Biochemist: Which surface of the target, a DUF1905 domain-containing protein, does this nanobody cover?

Target: MWPLRARTGEGSTAVDVTGEIVHWRGPSPFHFVRLPDELAAEVAEVSRDVTYGWGMVPVDAALGATRWTTSLFPKNGGYLLPVKDVVRRTEGVDVGDVVTVSMEIRVRR

Starting nanobody: QLQLVESGGGLVQAGGSMRLSCAASRNFTAVVYGWHRQAPGKQRELVAKIIGDNNDYADSVKGRFTISRDNTKNTVYLQMNSLKVEDTAVYYCAAVGLFTNDRYWGQGTQVTVSS

Structural biologist: It covers strands and adjoining loops rich in aromatic residues, including the target's W24, F30, W54, W68 and F73. Every structure and binding outcome here is computed, not measured. Each mutant is built on and compared with the template, meaning the best design so far.

Biochemist: Binder D53, in CDR2, only grazes target W24. How does D53S affect the bound state?

Structural biologist: It is predicted to destabilise it. No reliable pose emerges, so the contacts offer no explanation.

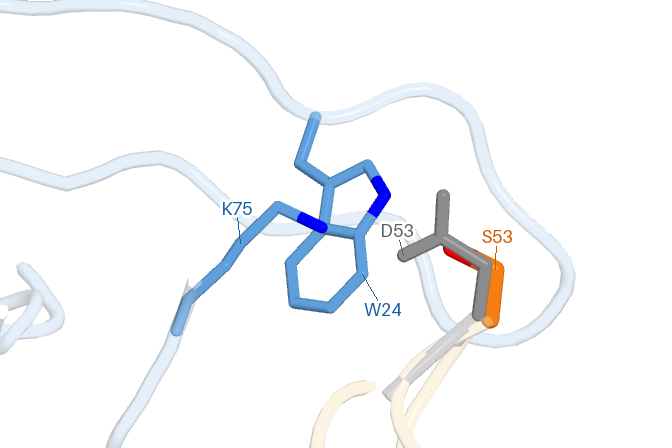
D53S laid onto the template's pose near target W24 and K75, with the old side chain gray, the new one orange and target residues blue. Each close-up shows one of several predicted models, with close polar atoms joined by dashes; some don't hold up in repeat predictions, and the text doesn't count them.

Biochemist: Binder F99, in CDR3, lies against target W68, T70, P82, V83 and K84, and its backbone hydrogen-bonds to T69. Characterise the effect of F99D.

Structural biologist: Very unfavourable: predicted binding suffers greatly. The pose is uncertain, but a short, charged aspartate probably cannot replace the ring's broad packing.

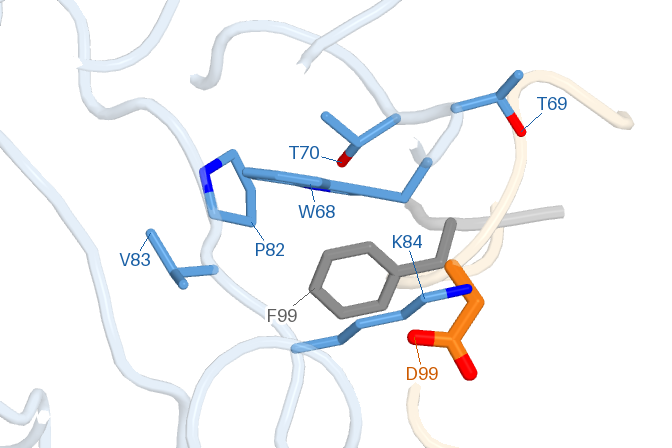
F99D beside target W68, T70, P82 and K84.

Biochemist: With neutral glutamine replacing that ring, does F99Q hold on as well as the template?

Structural biologist: No, it is expected to hold far less well. Again there is no dependable pose, though the result suggests that charge is not the whole problem.

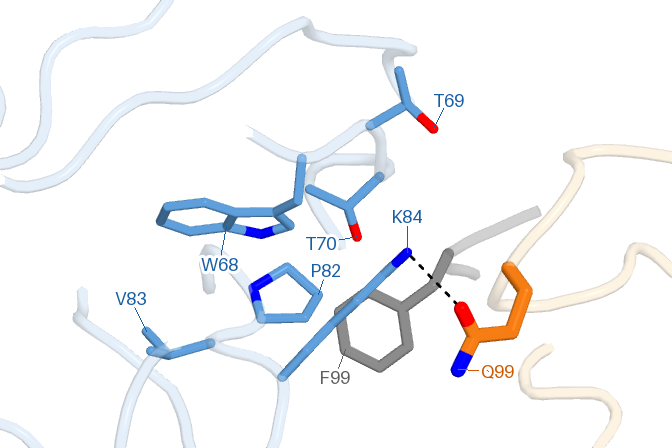
F99Q beside target W68, T70, P82 and K84.

Biochemist: Binder A30, in CDR1, brushes target S28 and F30. Does A30D bind more tightly?

Structural biologist: Yes, far more tightly in the prediction, and it becomes the template. The aspartate itself only skims target F30. Elsewhere, binder K49 meets target M56 and binder N54 meets target K75, while CDR3 loses hydrogen bonds to target S71. These changes do not clearly explain so large a gain.

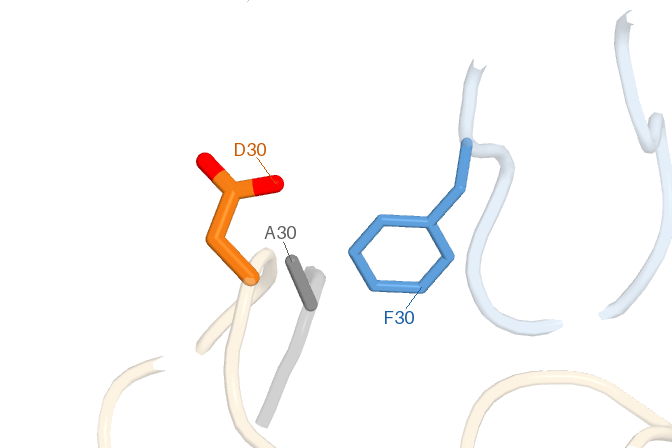
A30D near target F30.

Biochemist: Binder V96, in CDR3, rests on target W54. True or false: V96Y would outperform the template.

Structural biologist: True, by a wide predicted margin, and it is carried forward. Tyrosine spans target W54, M56 and S71 and hydrogen-bonds to S71, probably because it combines a long, flat surface with a polar tip. Binder N101 also gains hydrogen bonds to target T70 and S71, and binder D56 a salt bridge to target K75, although binder V32 and K49 lose some contacts.

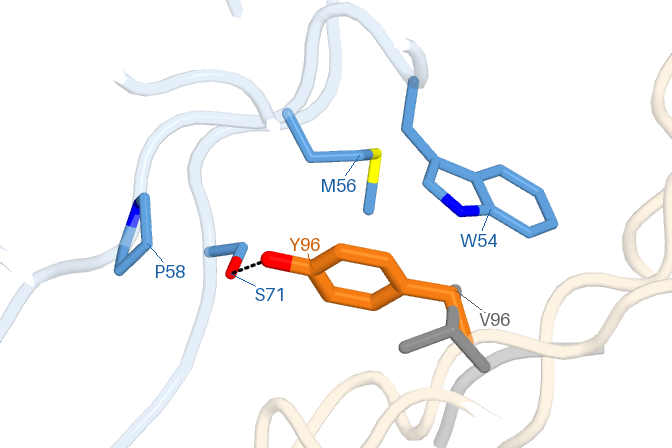
V96Y among target W54, M56, P58 and S71.

Biochemist: Binder I51, in CDR2, sits against target W24, F30 and F73. Does I51L help or hurt?

Structural biologist: It helps predicted binding and joins the template. Leucine touches the same rings, and binder V32 regains contact with target M56. Moving the side chain's branch outward may fit this aromatic cluster better.

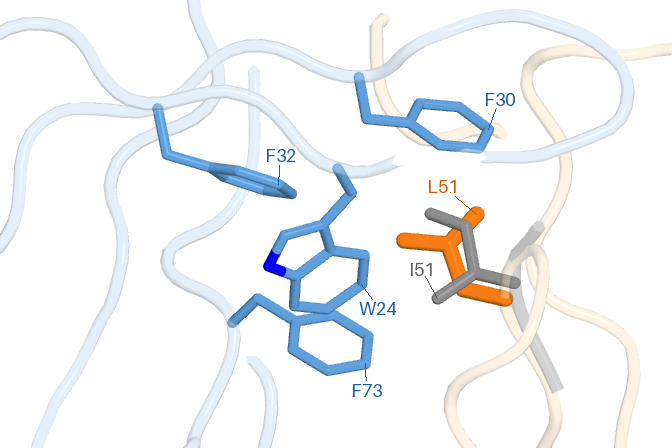
I51L among target W24, F30, F32 and F73.

Biochemist: Binder A94, at the base of CDR3, touches target W54. What does A94L do to the bound state?

Structural biologist: The modelled complex is destabilised, so alanine stays. Leucine still touches only W54, and its extra bulk may crowd the tryptophan.

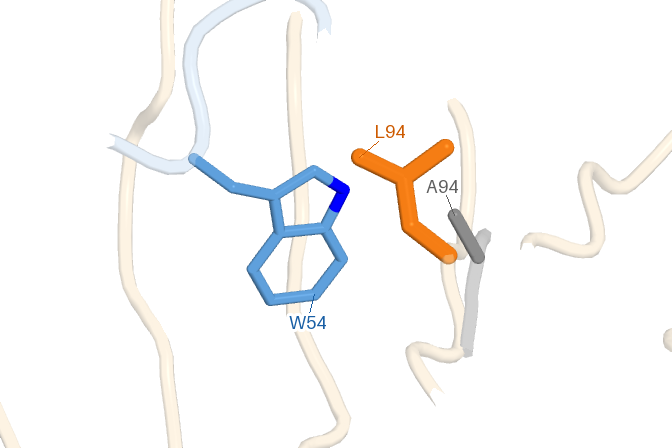
A94L against target W54.

Biochemist: Binder T29, in CDR1, has only glancing contact with target S28 and F30. What is the effect of T29N?

Structural biologist: Neutral: predicted binding is about the same, and threonine stays. Asparagine is equally peripheral, which probably explains the tolerance.

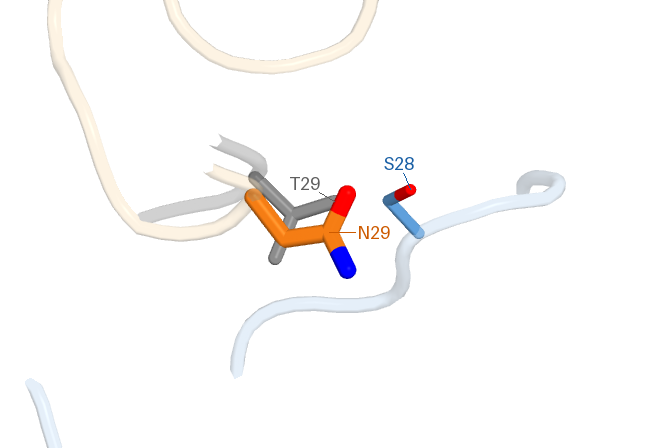
T29N near target S28.

Biochemist: Back at binder A94, beside target W54, does A94W hold on as well as the template?

Structural biologist: No, its computed hold is far weaker. Yet tryptophan touches target G53 and W54, binder H36 gains a hydrogen bond to W54, and binder Y96 and N101 reach target Y52. More contacts need not mean a better fit: as with leucine, there is probably too little room.

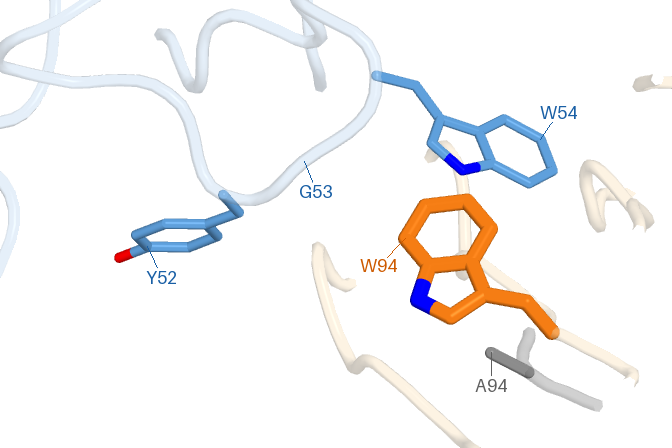
A94W beside target Y52, G53 and W54.

Biochemist: Binder Y96 contacts target W54 and M56 and hydrogen-bonds to S71. Does Y96M bind more tightly?

Structural biologist: No, it is predicted to bind much less tightly. Methionine keeps W54 and M56 but loses S71, and binder N101 loses its bond to target T70. Hydrophobic packing alone seems insufficient here.

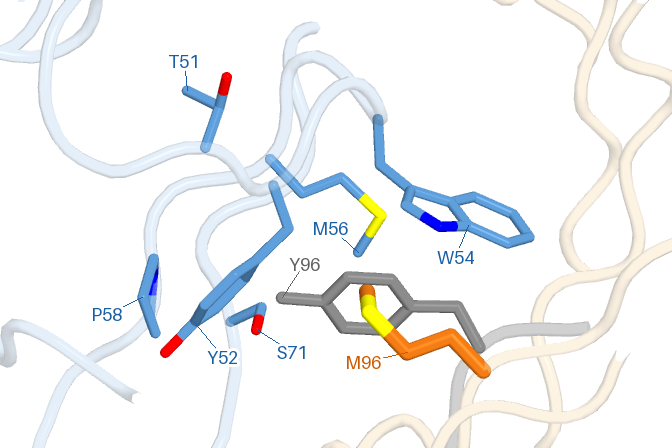
Y96M among target Y52, W54, M56 and S71.

Biochemist: Binder F99 still lies on target W68, T70, P82, V83 and K84. True or false: F99Y would outperform the template.

Structural biologist: False, the predictions roughly tie, so phenylalanine stays. Tyrosine keeps all those contacts except V83, suggesting that the ring matters and the hydroxyl adds little.

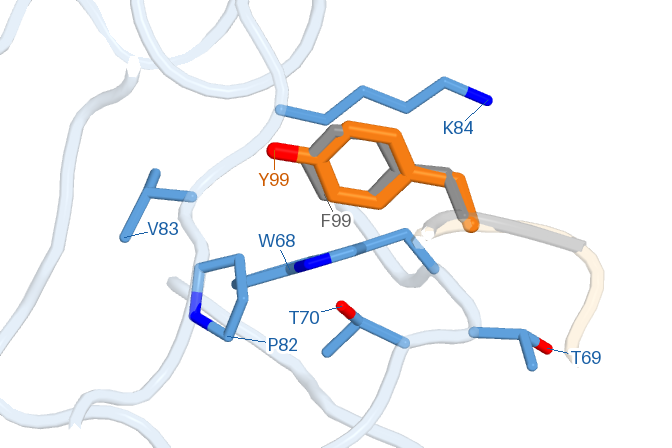
F99Y beside target W68, T70, P82, V83 and K84.

Biochemist: Y96S puts a smaller hydroxyl-bearing residue where the binder's tyrosine spans target W54, M56 and S71. Does it help or hurt?

Structural biologist: It hurts predicted binding badly. Serine touches only W54, and is presumably too short to deliver its hydroxyl to S71.

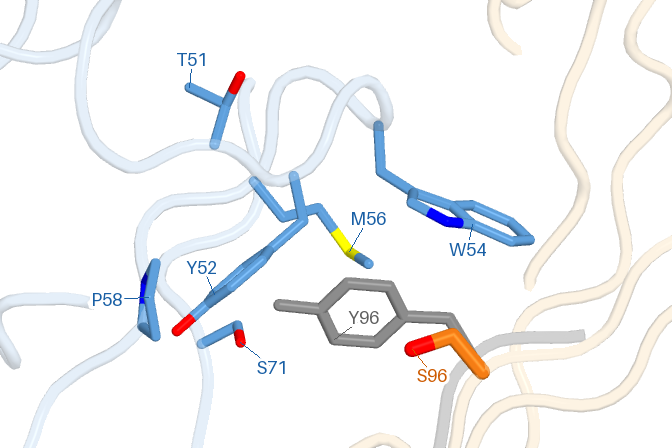
Y96S among target Y52, W54, M56 and S71.

Biochemist: Binder D30 scarcely meets target F30. How would you characterise the impact of D30I on the bound state?

Structural biologist: It is strongly destabilised in the prediction. Isoleucine also just grazes F30, but the nanobody's pose shifts. Since aspartate beats both alanine and isoleucine, a polar or charged residue may favour a useful CDR1 conformation, though direct contacts do not establish that.

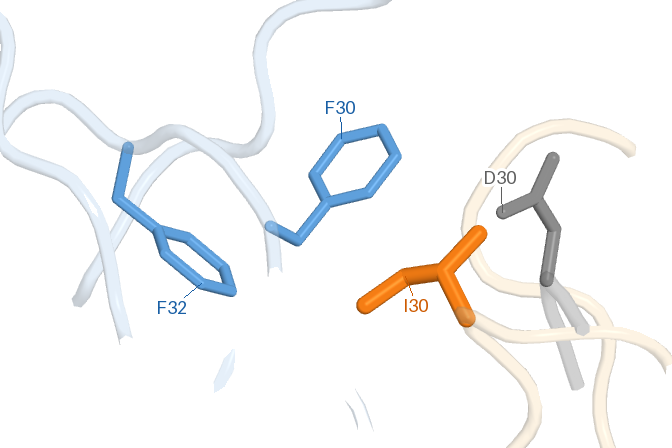
D30I near target F30 and F32.

Biochemist: What is the effect of F99Q on the present template, where the binder's ring covers the patch around target W68 and P82?

Structural biologist: Again very unfavourable for predicted binding. Glutamine hydrogen-bonds to target K84 but leaves the rest of the patch, and binder L98 and N101 lose their bonds to target T70. The new polar contact apparently cannot repay the lost packing.

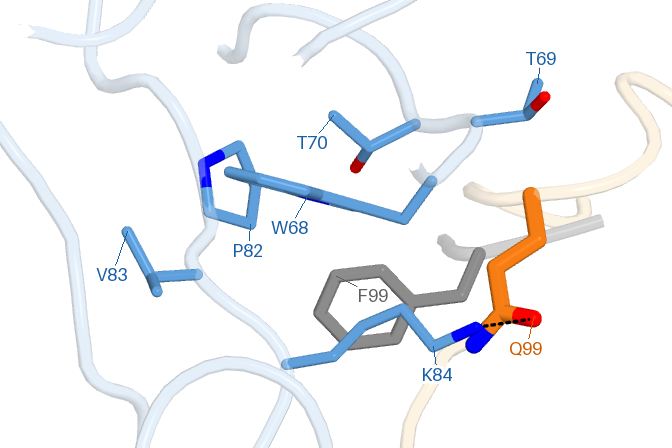
F99Q beside target W68, T70, P82 and K84.

Biochemist: Binder F99's neighbours include the positively charged target K84. Does F99E hold on as well as the template?

Structural biologist: No, it is expected to hold far less well. Glutamate forms a salt bridge with K84, but the ring's packing is gone. Charge pairing seems a poor substitute for covering this surface.

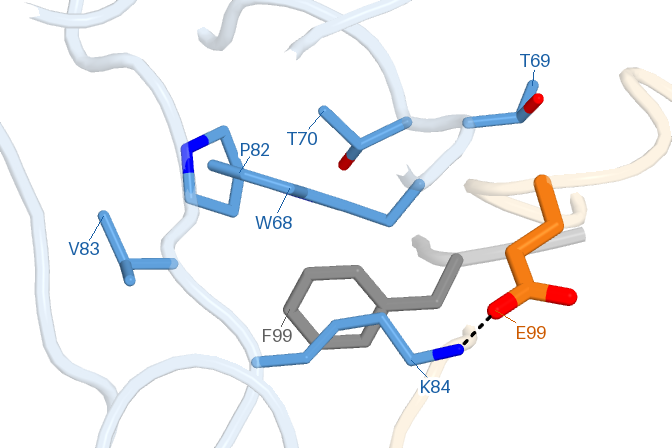
F99E beside target W68, P82, V83 and K84.

Biochemist: Binder L98, in CDR3, nestles against target F30 and P82, with a backbone hydrogen bond to T70. Does L98Y bind more tightly?

Structural biologist: No, far less tightly as modelled. Tyrosine keeps P82 and the T70 bond, trades target F30 for F73, and adds a backbone bond to target S71. However, binder K49 loses target F73 and binder N101 its bond to T70. The larger ring may disturb its neighbours.

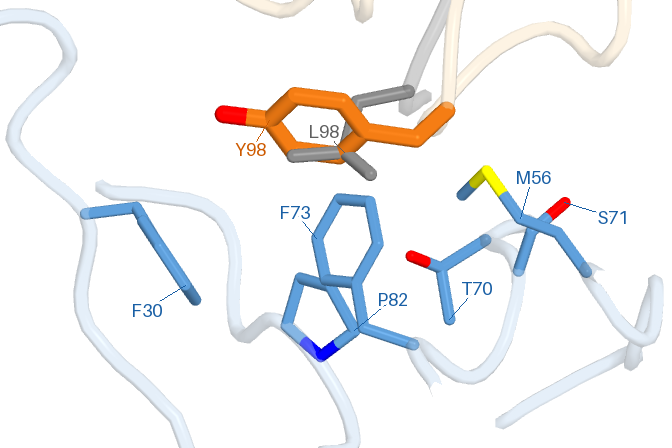
L98Y among target F30, T70, S71, F73 and P82.

Biochemist: True or false: F99T, replacing the binder's ring on the target's W68 and P82 patch, would outperform the template.

Structural biologist: False, it is predicted to fall far short. Threonine makes hydrogen bonds to target T69 and K84 and, through its backbone, R106. But the ring's broad packing disappears, and binder L98 loses target P82 and T70. Like the other nonaromatic replacements, it probably covers too little of the patch.

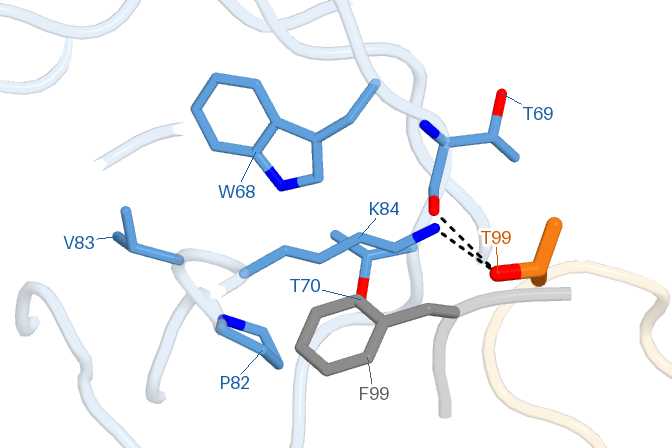
F99T beside target W68, T69, P82 and K84.

Biochemist: Which design comes out best overall?

Structural biologist: A30D+I51L+V96Y, which has a confidently modelled interface and is predicted to bind far better than the start.

Its sequence: QLQLVESGGGLVQAGGSMRLSCAASRNFTDVVYGWHRQAPGKQRELVAKILGDNNDYADSVKGRFTISRDNTKNTVYLQMNSLKVEDTAVYYCAAYGLFTNDRYWGQGTQVTVSS

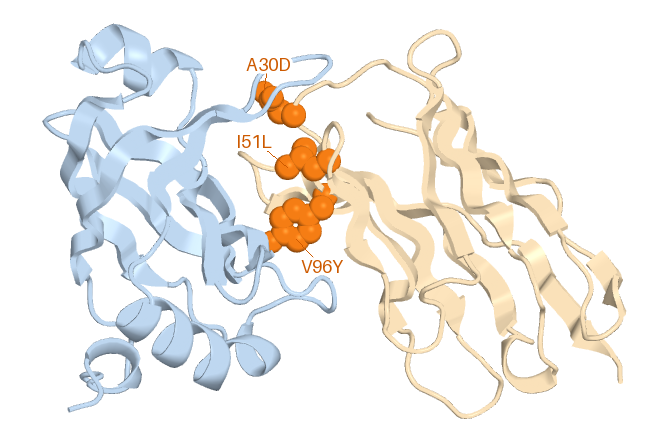
The whole final complex, with the target pale blue, the binder pale orange and the side chains of A30D+I51L+V96Y as orange spheres.

Biochemist: What does this target want from a binder?

Structural biologist: The predictions favour well-fitted aromatic and hydrophobic packing, led by CDR3. Binder position 99 wants phenylalanine or tyrosine over target W68 and P82. Binder 96 wants tyrosine, reaching from target W54 and M56 to a hydrogen bond with S71. Leucine suits binder 51 and 98, both against target F30, and a small alanine suits binder 94, where it joins binder V32, H36, L46 and K49 around target W54.

At the edge, aspartate is favoured at binder 30 and 53 for reasons the contacts leave unclear, while binder 29 accepts threonine or asparagine. The predictions disfavour extra bulk at 94 or 98 and removal of the rings at 96 or 99, even when the replacement brings new hydrogen bonds or a salt bridge.